An antibody Fv against an acidic face of a Pelomicrobium CsbD family protein

The site on this CsbD family protein from Pelomicrobium posed a problem of charge. Its helices and loops were crowded with aspartates and glutamates, with a few arginines among them and little hydrophobic surface. A binder covering such a face has to replace the water around those carboxylates without bringing like charges too close together. All structures and binding effects described here were computed, and none was measured.

Target sequence: MAIDILNSNWKEFRPHAKQWWGELTEDDLDEVEGRRERLIELLQQRYGRTREEAEVDVERFLVRASRFLRPNH

Starting Fv: VH: EVQLVESGGGLVQPGGSLRLSCAASGFTYSSYNFHWVRQAPGKGLEWVAAIRTKSGTTYYADSVKGRFTISADTSKNTAYLQMNSLRAEDTAVYYCSRKRRFYSGLVWGQGTLVTVSS VL: DIQMTQSPSSLSASVGDRVTITCRASQDIYSNLAWYQQKPGKAPKLLIYSANNLESGVPSRFSGSRSGTDFTLTISSLQPEDFATYYCQQLLEYPWTFGQGTKVEIK

The predicted pose of the binder on its target:
């Protein structure tokens, strides 16, 4: 079963998402709730992305944001 | 569709306390977050506080930090503002507000008047 | 904190006039701006959301626009019911901040 890294780490990723996408608001990020589909919808709405473009943006974000997660102990 | 009804305003002495309530209905597109915004008589609008109802995370304007506490009861779709150590400058109409998901703009309740006076 | 500078603070105009009200943000807020109308004794009413989108039920004579950090509310043909105070608000980050308001008086 694949682990949903966005959902599982949303509290850690949230401030990085706001820094990465300057247009996103605190309330937008609250409504995302670590849900990939919601983040895609948000990028389409705020940035005018196609779904494919938003999916690419999310994947690029996840790659970079994972570097801020703490290593396993 | 979205309706917000504030209550709990009244007259209180400086140093006193008061608890405001905001009952919300009609949620399909609303943000989960609640906000309080106030307006002193004859003055402009000042945002006061927000709560994320999913996590319980809270935010406050500097002018009220340490004195006011925002909370929510998600089972009742109701937010509260506990106001302690009230001052004359807290006299205002207090509005509850929310916004639609991913849109930048607020829907407002009718407001409740708080008067802090000796 | 993001400061919103609204102008003018008041204006008088005749029915049928084109009216413009401006807000400037102290830093980039993108499209995270709303315009509200408030009549005496009433709650603010949303006119424009996300800088340039007309709220449902609001007359089409109202419009919003953005150029960088400058935002404009336009009433294309002022009507008697447009007598009110207008506010802009940024919603990019907390604390949310409002312009000081523009009181529109009908001659």
């Amino acid at each position: 079963m694949a682990i949903d890294i966005l959902n599982s780490n949303w509290k850690e990723f949230r401030p990085h998402a706001k820094q990465w996408w300057g247009e996103l608001t605190e309330d937008d990020l609250d409504e995302v709730e670590g849900r990939r589909e919601r983040l895609i919808e948000l990028l389409q709405q705020r940035y005018g992305r196609t779904r494919e473009e938003a999916e690419v943006d999310v994947e690029r974000f996840l790659v970079r944001a994972s570097r801020f997660l703490r290593p396993n102990h | 569709e979205v309706q917000l009804v504030e209550s709990g305003g009244g007259l209180v002495q400086p140093g006193g306390s008061l608890r405001l309530s905001c009952a919300a209905s009609g949620f399909t597109y609303s943000s989960y977050n609640f906000h309080w915004v106030r307006q002193a008589p004859g003055k402009g609008l000042e945002w006061v506080a927000a709560i994320r109802t999913k996590s319980g995370t809270t935010y406050y304007a500097d002018s009220v930090k340490g004195r006011f506490t925002i909370s929510a009861d998600t089972s009742k779709n109701t937010a509260y503002l506990q106001m302690n150590s009230l001052r004359a400058e807290d006299t205002a109409v207090y509005y509850c507000s929310r916004k639609r998901r991913f849109y930048s703009g607020l829907v407002w309740g009718q407001g409740t008047l708080v008067t802090v006076s000796s | 904190d993001i400061q919103m500078t609204q102008s003018p603070s008041s204006l008088s105009a005749s029915v049928g006039d084109r009216v413009t009200i401006t807000c400037r943000a102290s830093q980039d807020i993108y499209s995270n701006l709303a315009w509200y109308q408030q009549k005496p004794g009433k709650a603010p009413k949303l006119l424009i959301y996300s800088a340039n989108n007309l709220e449902s039920g609001v007359p089409s004579r109202f419009s919003g626009s953005r150029s960088g950090t400058d935002f404009t509310l336009t009433i294309s043909s002022l009507q008697p019911e447009d007598f009110a105070t207008y506010y802009c608000q940024q919603l990019l980050e907390y604390p949310w901040t409002f312009g000081q308001g523009t009181k529109v008086e009908i001659k």

Binder residues are marked HC or LC for the heavy or light chain, and residues without a mark belong to the target. Numbering runs sequentially along each chain and follows no antibody convention.

In the starting model, HC Arg52, HC Lys54, HC Lys99 and HC Arg101 formed salt bridges along the acidic face, while HC Phe102 rested on Glu41, Leu42 and Gln45. The light chain covered the stretch from Gly22 to Asp27. Each step was made on the best design so far, the incumbent, and compared with it.

The first step, LC L92K in CDR-L3, was predicted to be helpful and became the incumbent. The leucine had only grazed the region around the Gly22 to Thr25 loop, whereas the lysine hydrogen-bonded to the backbone of Gly22 and Leu24. An ammonium group on a long tether suits exposed carbonyls, and this apparently outweighed some heavy-chain losses, including the salt bridge from HC Lys99 to Asp28.

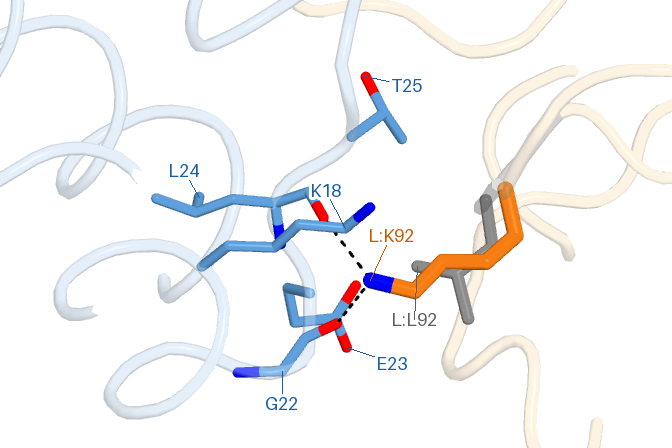
LC L92K beside Lys18 and Gly22 to Thr25, with the old side chain gray, the new one orange and target residues blue, as in all close-ups. In every panel, a dashed line is a polar contact in that particular model; the discussion ignores those that don't recur across predictions.

LC S31A together with LC Y94L ranked lower. LC Ala31 kept the backbone hydrogen bond to Glu23 but lacked the hydroxyl that had also bonded to it. LC Leu94 made no lasting contact where the tyrosine had bonded to Asp27. Each change took a donor away from an acidic residue, so either could have been responsible.

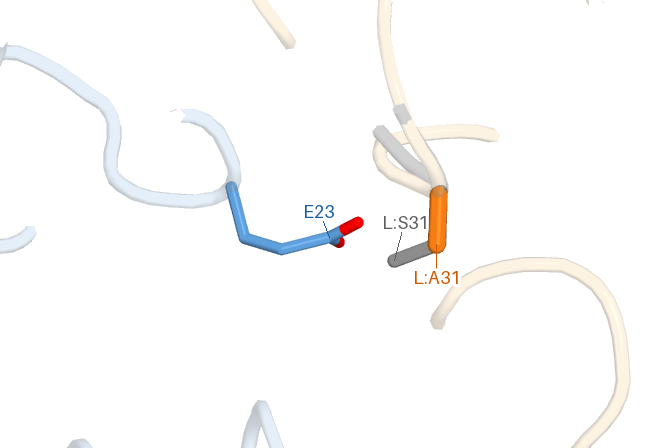
LC S31A and the target's Glu23.

LC Y30L, in CDR-L1, was predicted to be harmful. The leucine still lay against Gly22 and Glu23, as the tyrosine had, but LC Lys92 lost its bond to the Leu24 backbone. A flat ring may have seated this loop better than a branched side chain could.

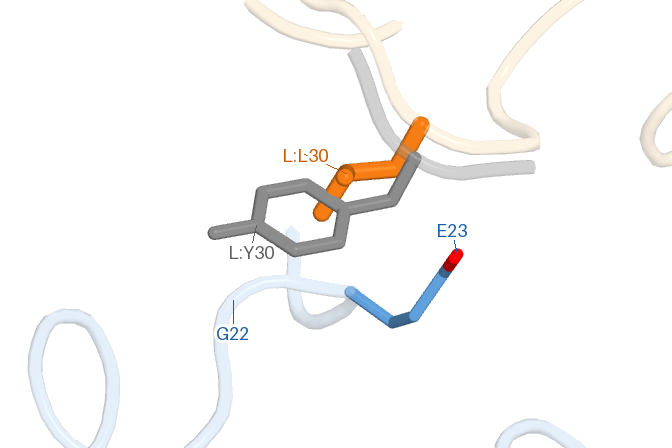
LC Y30L next to Gly22 and Glu23.

With LC K92Q the design ranked lower. Glutamine can donate hydrogen bonds, yet it made neither of the lysine's bonds to Gly22 and Leu24 and merely brushed Leu24 to Glu26. I inferred that polarity was not enough here, and that the lysine's charge or reach mattered.

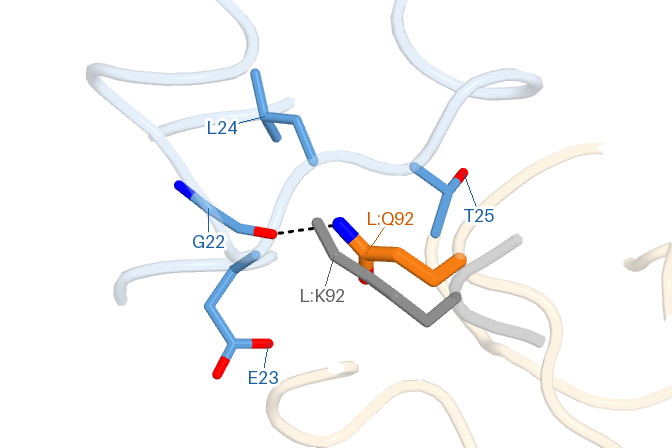
LC K92Q with the loop from Gly22 to Thr25.

Combining HC R101Y with LC S31N was predicted to be very harmful. HC Arg101 had packed on Glu31 and paired with Glu41, despite sitting near Arg38, and LC Ser31 had held Glu23. The variant could not be placed on the target with confidence, so there were no new contacts to interpret. Losing the salt bridge was a plausible cause, but the two changes could not be separated.

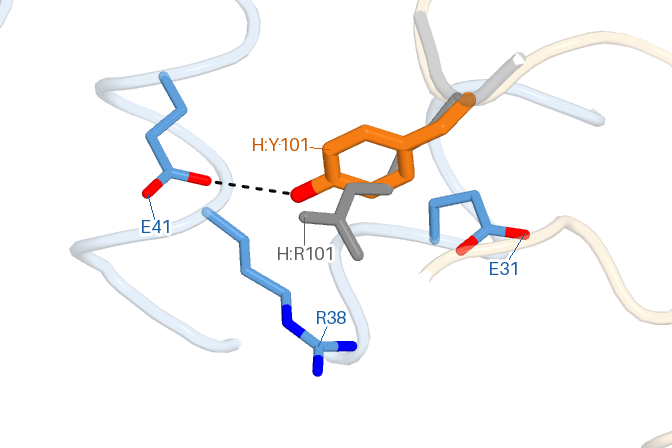
HC R101Y with Glu31, Arg38 and Glu41.

HC K99H, paired with LC K92Q, ranked far lower. The histidine bonded to Thr25 and packed on Asp27, more than the loosely engaged lysine had done, but the Fv shifted and HC Asn33 let go of Asp27. LC Gln92 traded the loop bonds for a backbone bond to Lys18. Since the glutamine alone had cost less, the largely neutral histidine probably added to the damage by removing another positive charge.

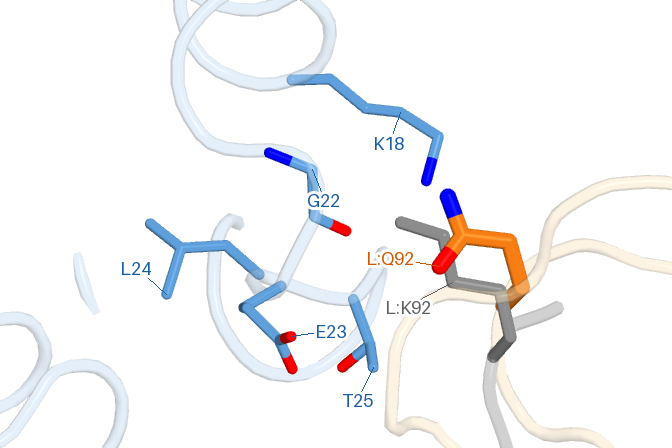
LC K92Q with Lys18 and Gly22 to Thr25.

The design also fell far down the ranking with LC N32F. The asparagine had bonded to both the Glu23 backbone and Arg46, while the phenylalanine could only pack against Thr25 and Arg46. Nearby, LC Tyr30 and LC Lys92 lost contact with Gly22, and LC Ser31 lost its side-chain bond to Glu23. The ring seemed to unsettle the light chain's whole hold on the loop.

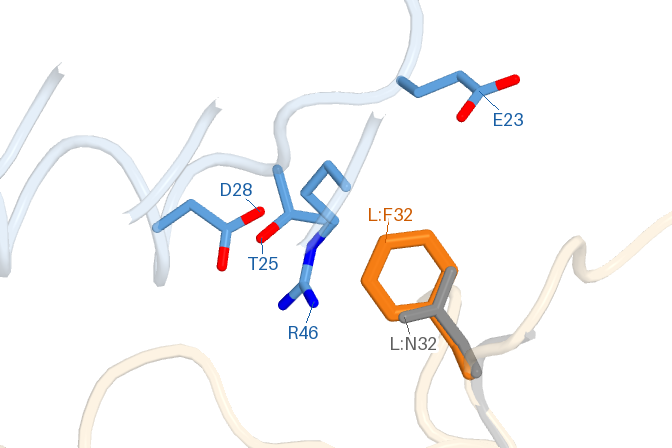
LC N32F near Glu23, Thr25, Asp28 and Arg46, with the old binder laid onto the new pose.

HC K99R, in CDR-H3, ranked higher and was carried forward. Where the lysine had hardly reached Asp27 and Asp28, the arginine packed on Asp27, bonded to its backbone and formed a salt bridge with Asp28. A guanidinium group spreads its donors over a broad plane, which probably let it serve neighbouring acceptors at once. HC Phe102 gave up a backbone bond to Arg46 along the way.

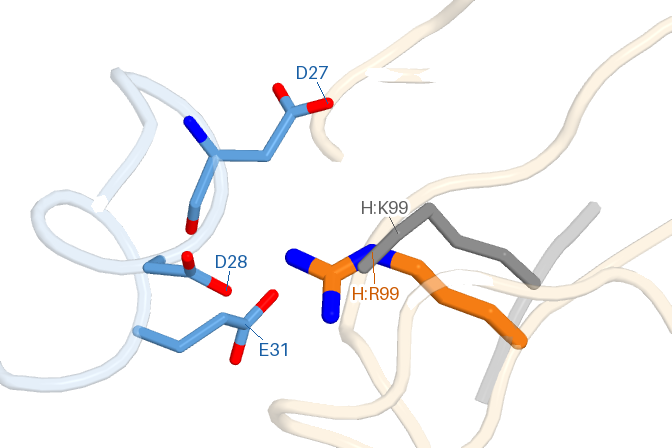
HC K99R among Asp27, Asp28 and Glu31.

HC R52K with LC S31Q was predicted to do serious harm. HC Lys52 kept the arginine's packing and salt bridge with Asp30, so its contacts did not explain the result. LC Gln31 lost the serine's bonds to Glu23, and LC Lys92 ended up near the like charge of Lys18. That cast suspicion on the light-chain change without isolating it.

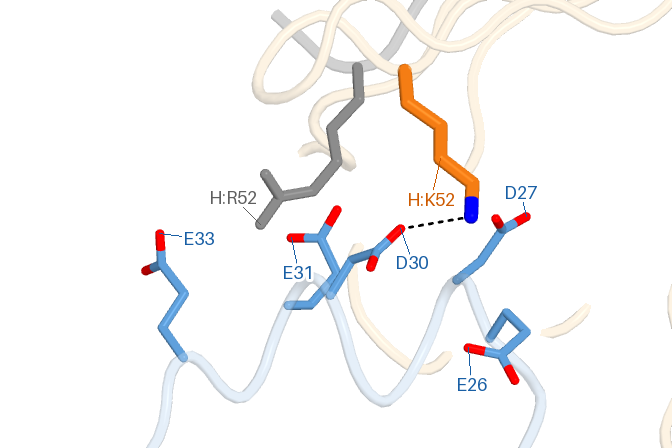
HC R52K with Glu26, Asp27, Asp30, Glu31 and Glu33.

A step combining HC Y103S and HC S104L ranked lower. At HC 103 the packing on Gln45 disappeared, and at HC 104 a hydrogen bond to Arg46 gave way to simple packing. HC Arg99 also exchanged its bond to the Asp27 backbone for one to Thr25. Either change, or the rearrangement of CDR-H3 around them, could have accounted for the drop.

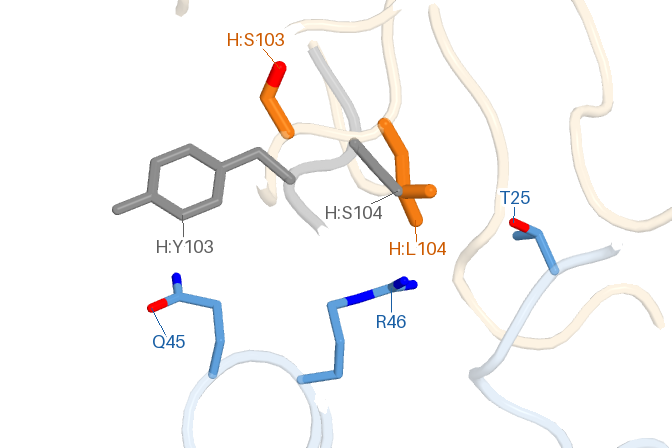
HC Y103S and HC S104L with Thr25, Gln45 and Arg46.

LC N52S was predicted to be harmless, ranking about level with the incumbent, which stayed in place. Neither side chain at this CDR-L2 position made a persistent contact with the target, so little was at stake.

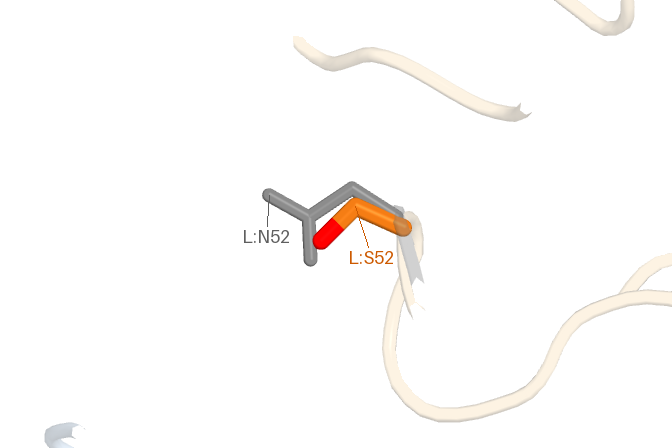
LC N52S, with no target residue near enough to be drawn.

LC Y30V ranked much lower. The valine touched Glu23 but no longer covered Gly22, and LC Lys92 lost its Leu24 bond and lay close to Lys18. Both aliphatic replacements had now disturbed that bond, suggesting that the tyrosine helped to position the loop for the lysine.

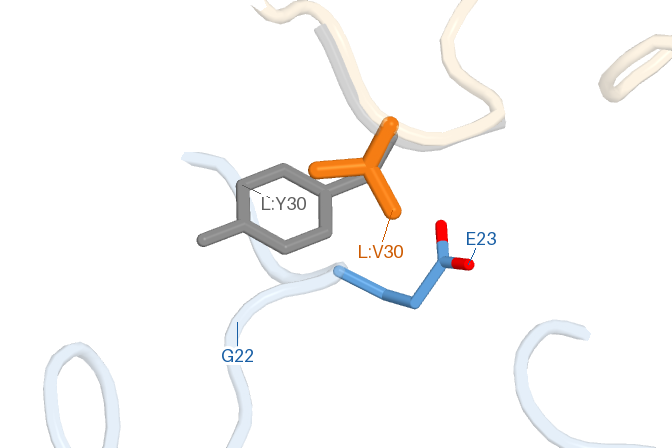
LC Y30V beside Gly22 and Glu23.

HC N33S together with HC Y103R was predicted to be helpful, and this variant took over as the incumbent. The local contacts did not show why: HC Ser33 lost the asparagine's bond to Asp27, and HC Arg103 only skimmed Gln45, on which the tyrosine had packed. The gains appeared at Glu31, which acquired a salt bridge from HC Arg99 and a backbone bond from HC Phe102, though it lost one from HC Tyr32. A resettled CDR-H3 or the extra positive charge may have helped, but neither change could be credited alone.

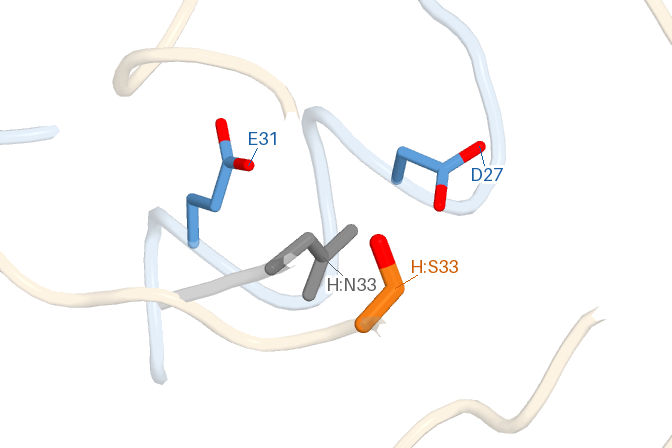
HC N33S with Asp27 and Glu31.

The pairing of HC S33V and HC F102N ranked far lower. The valine, like the serine, scarcely met Asp27. The phenylalanine, however, had by then settled against Val32 and Leu42, ringed by Asp28, Glu31, Arg38 and Glu41, and the asparagine left that patch for Gln45. HC Tyr32 also lost Glu33. The vacated patch looked the likelier cause, although this step could not establish it.

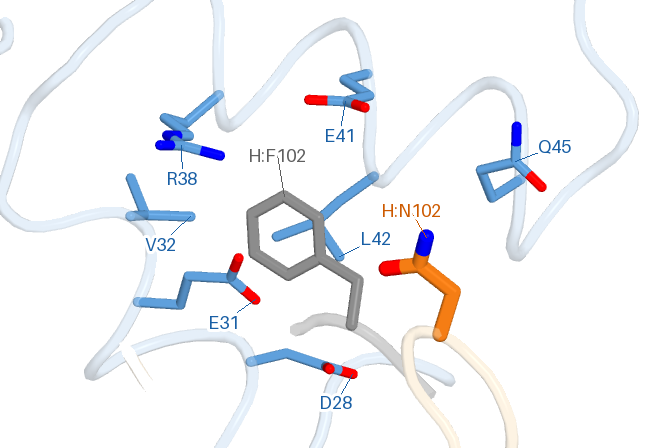
HC F102N with Asp28, Glu31, Val32, Arg38, Glu41, Leu42 and Gln45.

Large predicted harm followed HC R52Y in CDR-H2. The arginine had bridged Glu26 and Asp30, even with Arg14 close by. The tyrosine packed on Asp30, Glu31 and Glu33 instead, the Fv moved, and HC Arg99 lost its salt bridge to Glu31. A neutral ring was apparently a poor substitute for a cation among these carboxylates.

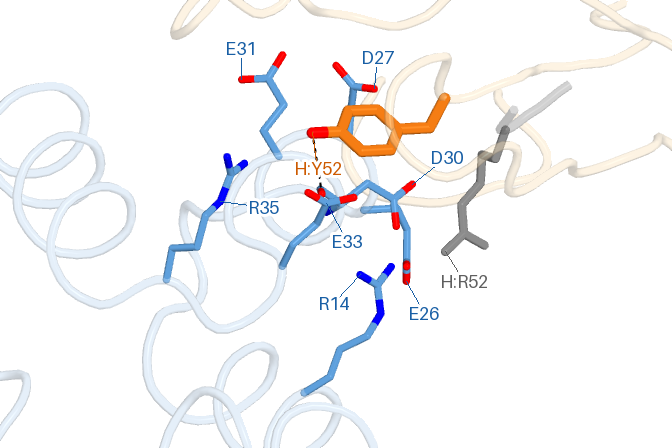
HC R52Y with Arg14, Glu26, Asp27, Asp30, Glu31, Glu33 and Arg35.

HC F102M left the ranking essentially unchanged and was not adopted. Methionine covered less of the patch than phenylalanine, but it still packed on Arg38, Glu41 and Leu42 and kept the backbone bond to Glu31. The position seemed to need nonpolar bulk more than aromaticity.

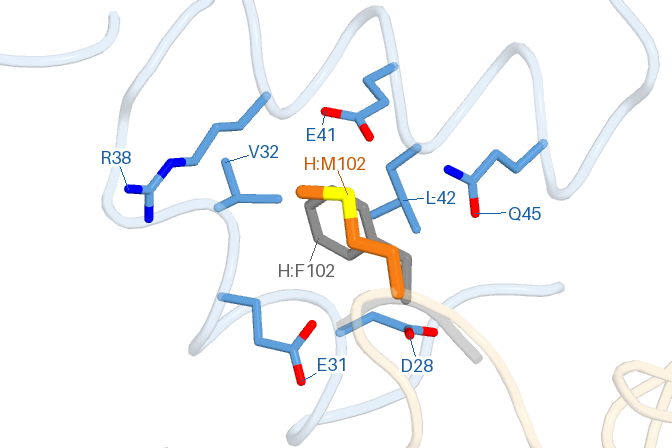
HC F102M with Asp28, Glu31, Val32, Arg38, Glu41, Leu42 and Gln45.

On its own, HC F102N ranked far lower. The asparagine bonded to Arg38, made a backbone bond to Arg46 and packed on Gln45, but it abandoned Val32 and Leu42, and HC Tyr32 again lost Glu33. Even new salt bridges from HC Arg52 and HC Arg99 to Asp27 did not compensate. This change was therefore enough to explain the earlier paired result, probably because a small amide could not cover the hydrophobic patch.

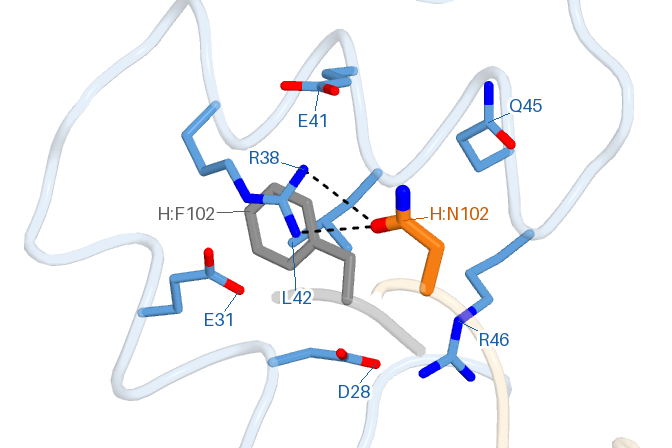
HC F102N with Asp28, Glu31, Arg38, Glu41, Leu42, Gln45 and Arg46.

The best design overall carried LC L92K, HC K99R, HC N33S and HC Y103R. It ranked far above the start, and its interface was predicted with confidence.

Final Fv: VH: EVQLVESGGGLVQPGGSLRLSCAASGFTYSSYSFHWVRQAPGKGLEWVAAIRTKSGTTYYADSVKGRFTISADTSKNTAYLQMNSLRAEDTAVYYCSRRRRFRSGLVWGQGTLVTVSS VL: DIQMTQSPSSLSASVGDRVTITCRASQDIYSNLAWYQQKPGKAPKLLIYSANNLESGVPSRFSGSRSGTDFTLTISSLQPEDFATYYCQQLKEYPWTFGQGTKVEIK

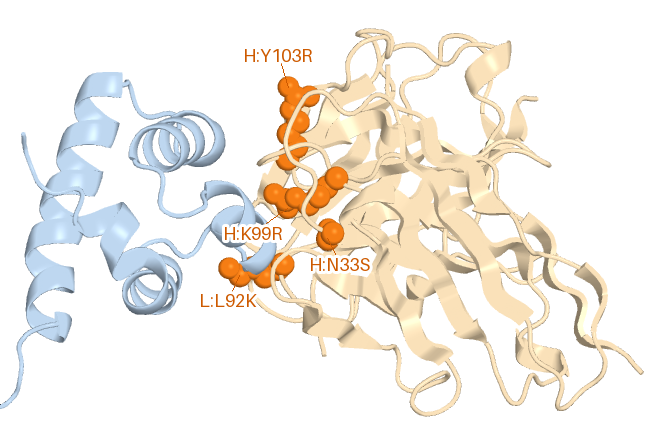
The final complex, with the target pale blue, the binder pale orange and the side chains that differ from the start as orange spheres.

The predictions favored cations that reached specific acceptors: arginine at HC 52 for Glu26 and Asp30, arginine at HC 99 for Asp28 and Glu31, and lysine at LC 92 for the backbone of Gly22 and Leu24. HC Lys54 with Glu33, HC Arg101 with Glu41 and the framework residue LC Arg66 with Glu23 fitted that pattern, though none was tested alone. Amid these charges, HC 102 needed a large nonpolar side chain, phenylalanine or methionine, against Leu42, with HC Tyr32 holding Glu33 and Arg38 nearby.

Along the light chain, the models preferred tyrosine at LC 30 and asparagine at LC 32. The hydroxyls of LC Ser31 and LC Tyr94 looked worth keeping for Glu23 and Asp27, on the weaker evidence of paired changes. What the predictions argued against was neutralizing the engaged cations, replacing LC Tyr30 with an aliphatic residue, forcing a ring into the polar site at LC 32, or putting a small polar side chain on the hydrophobic patch.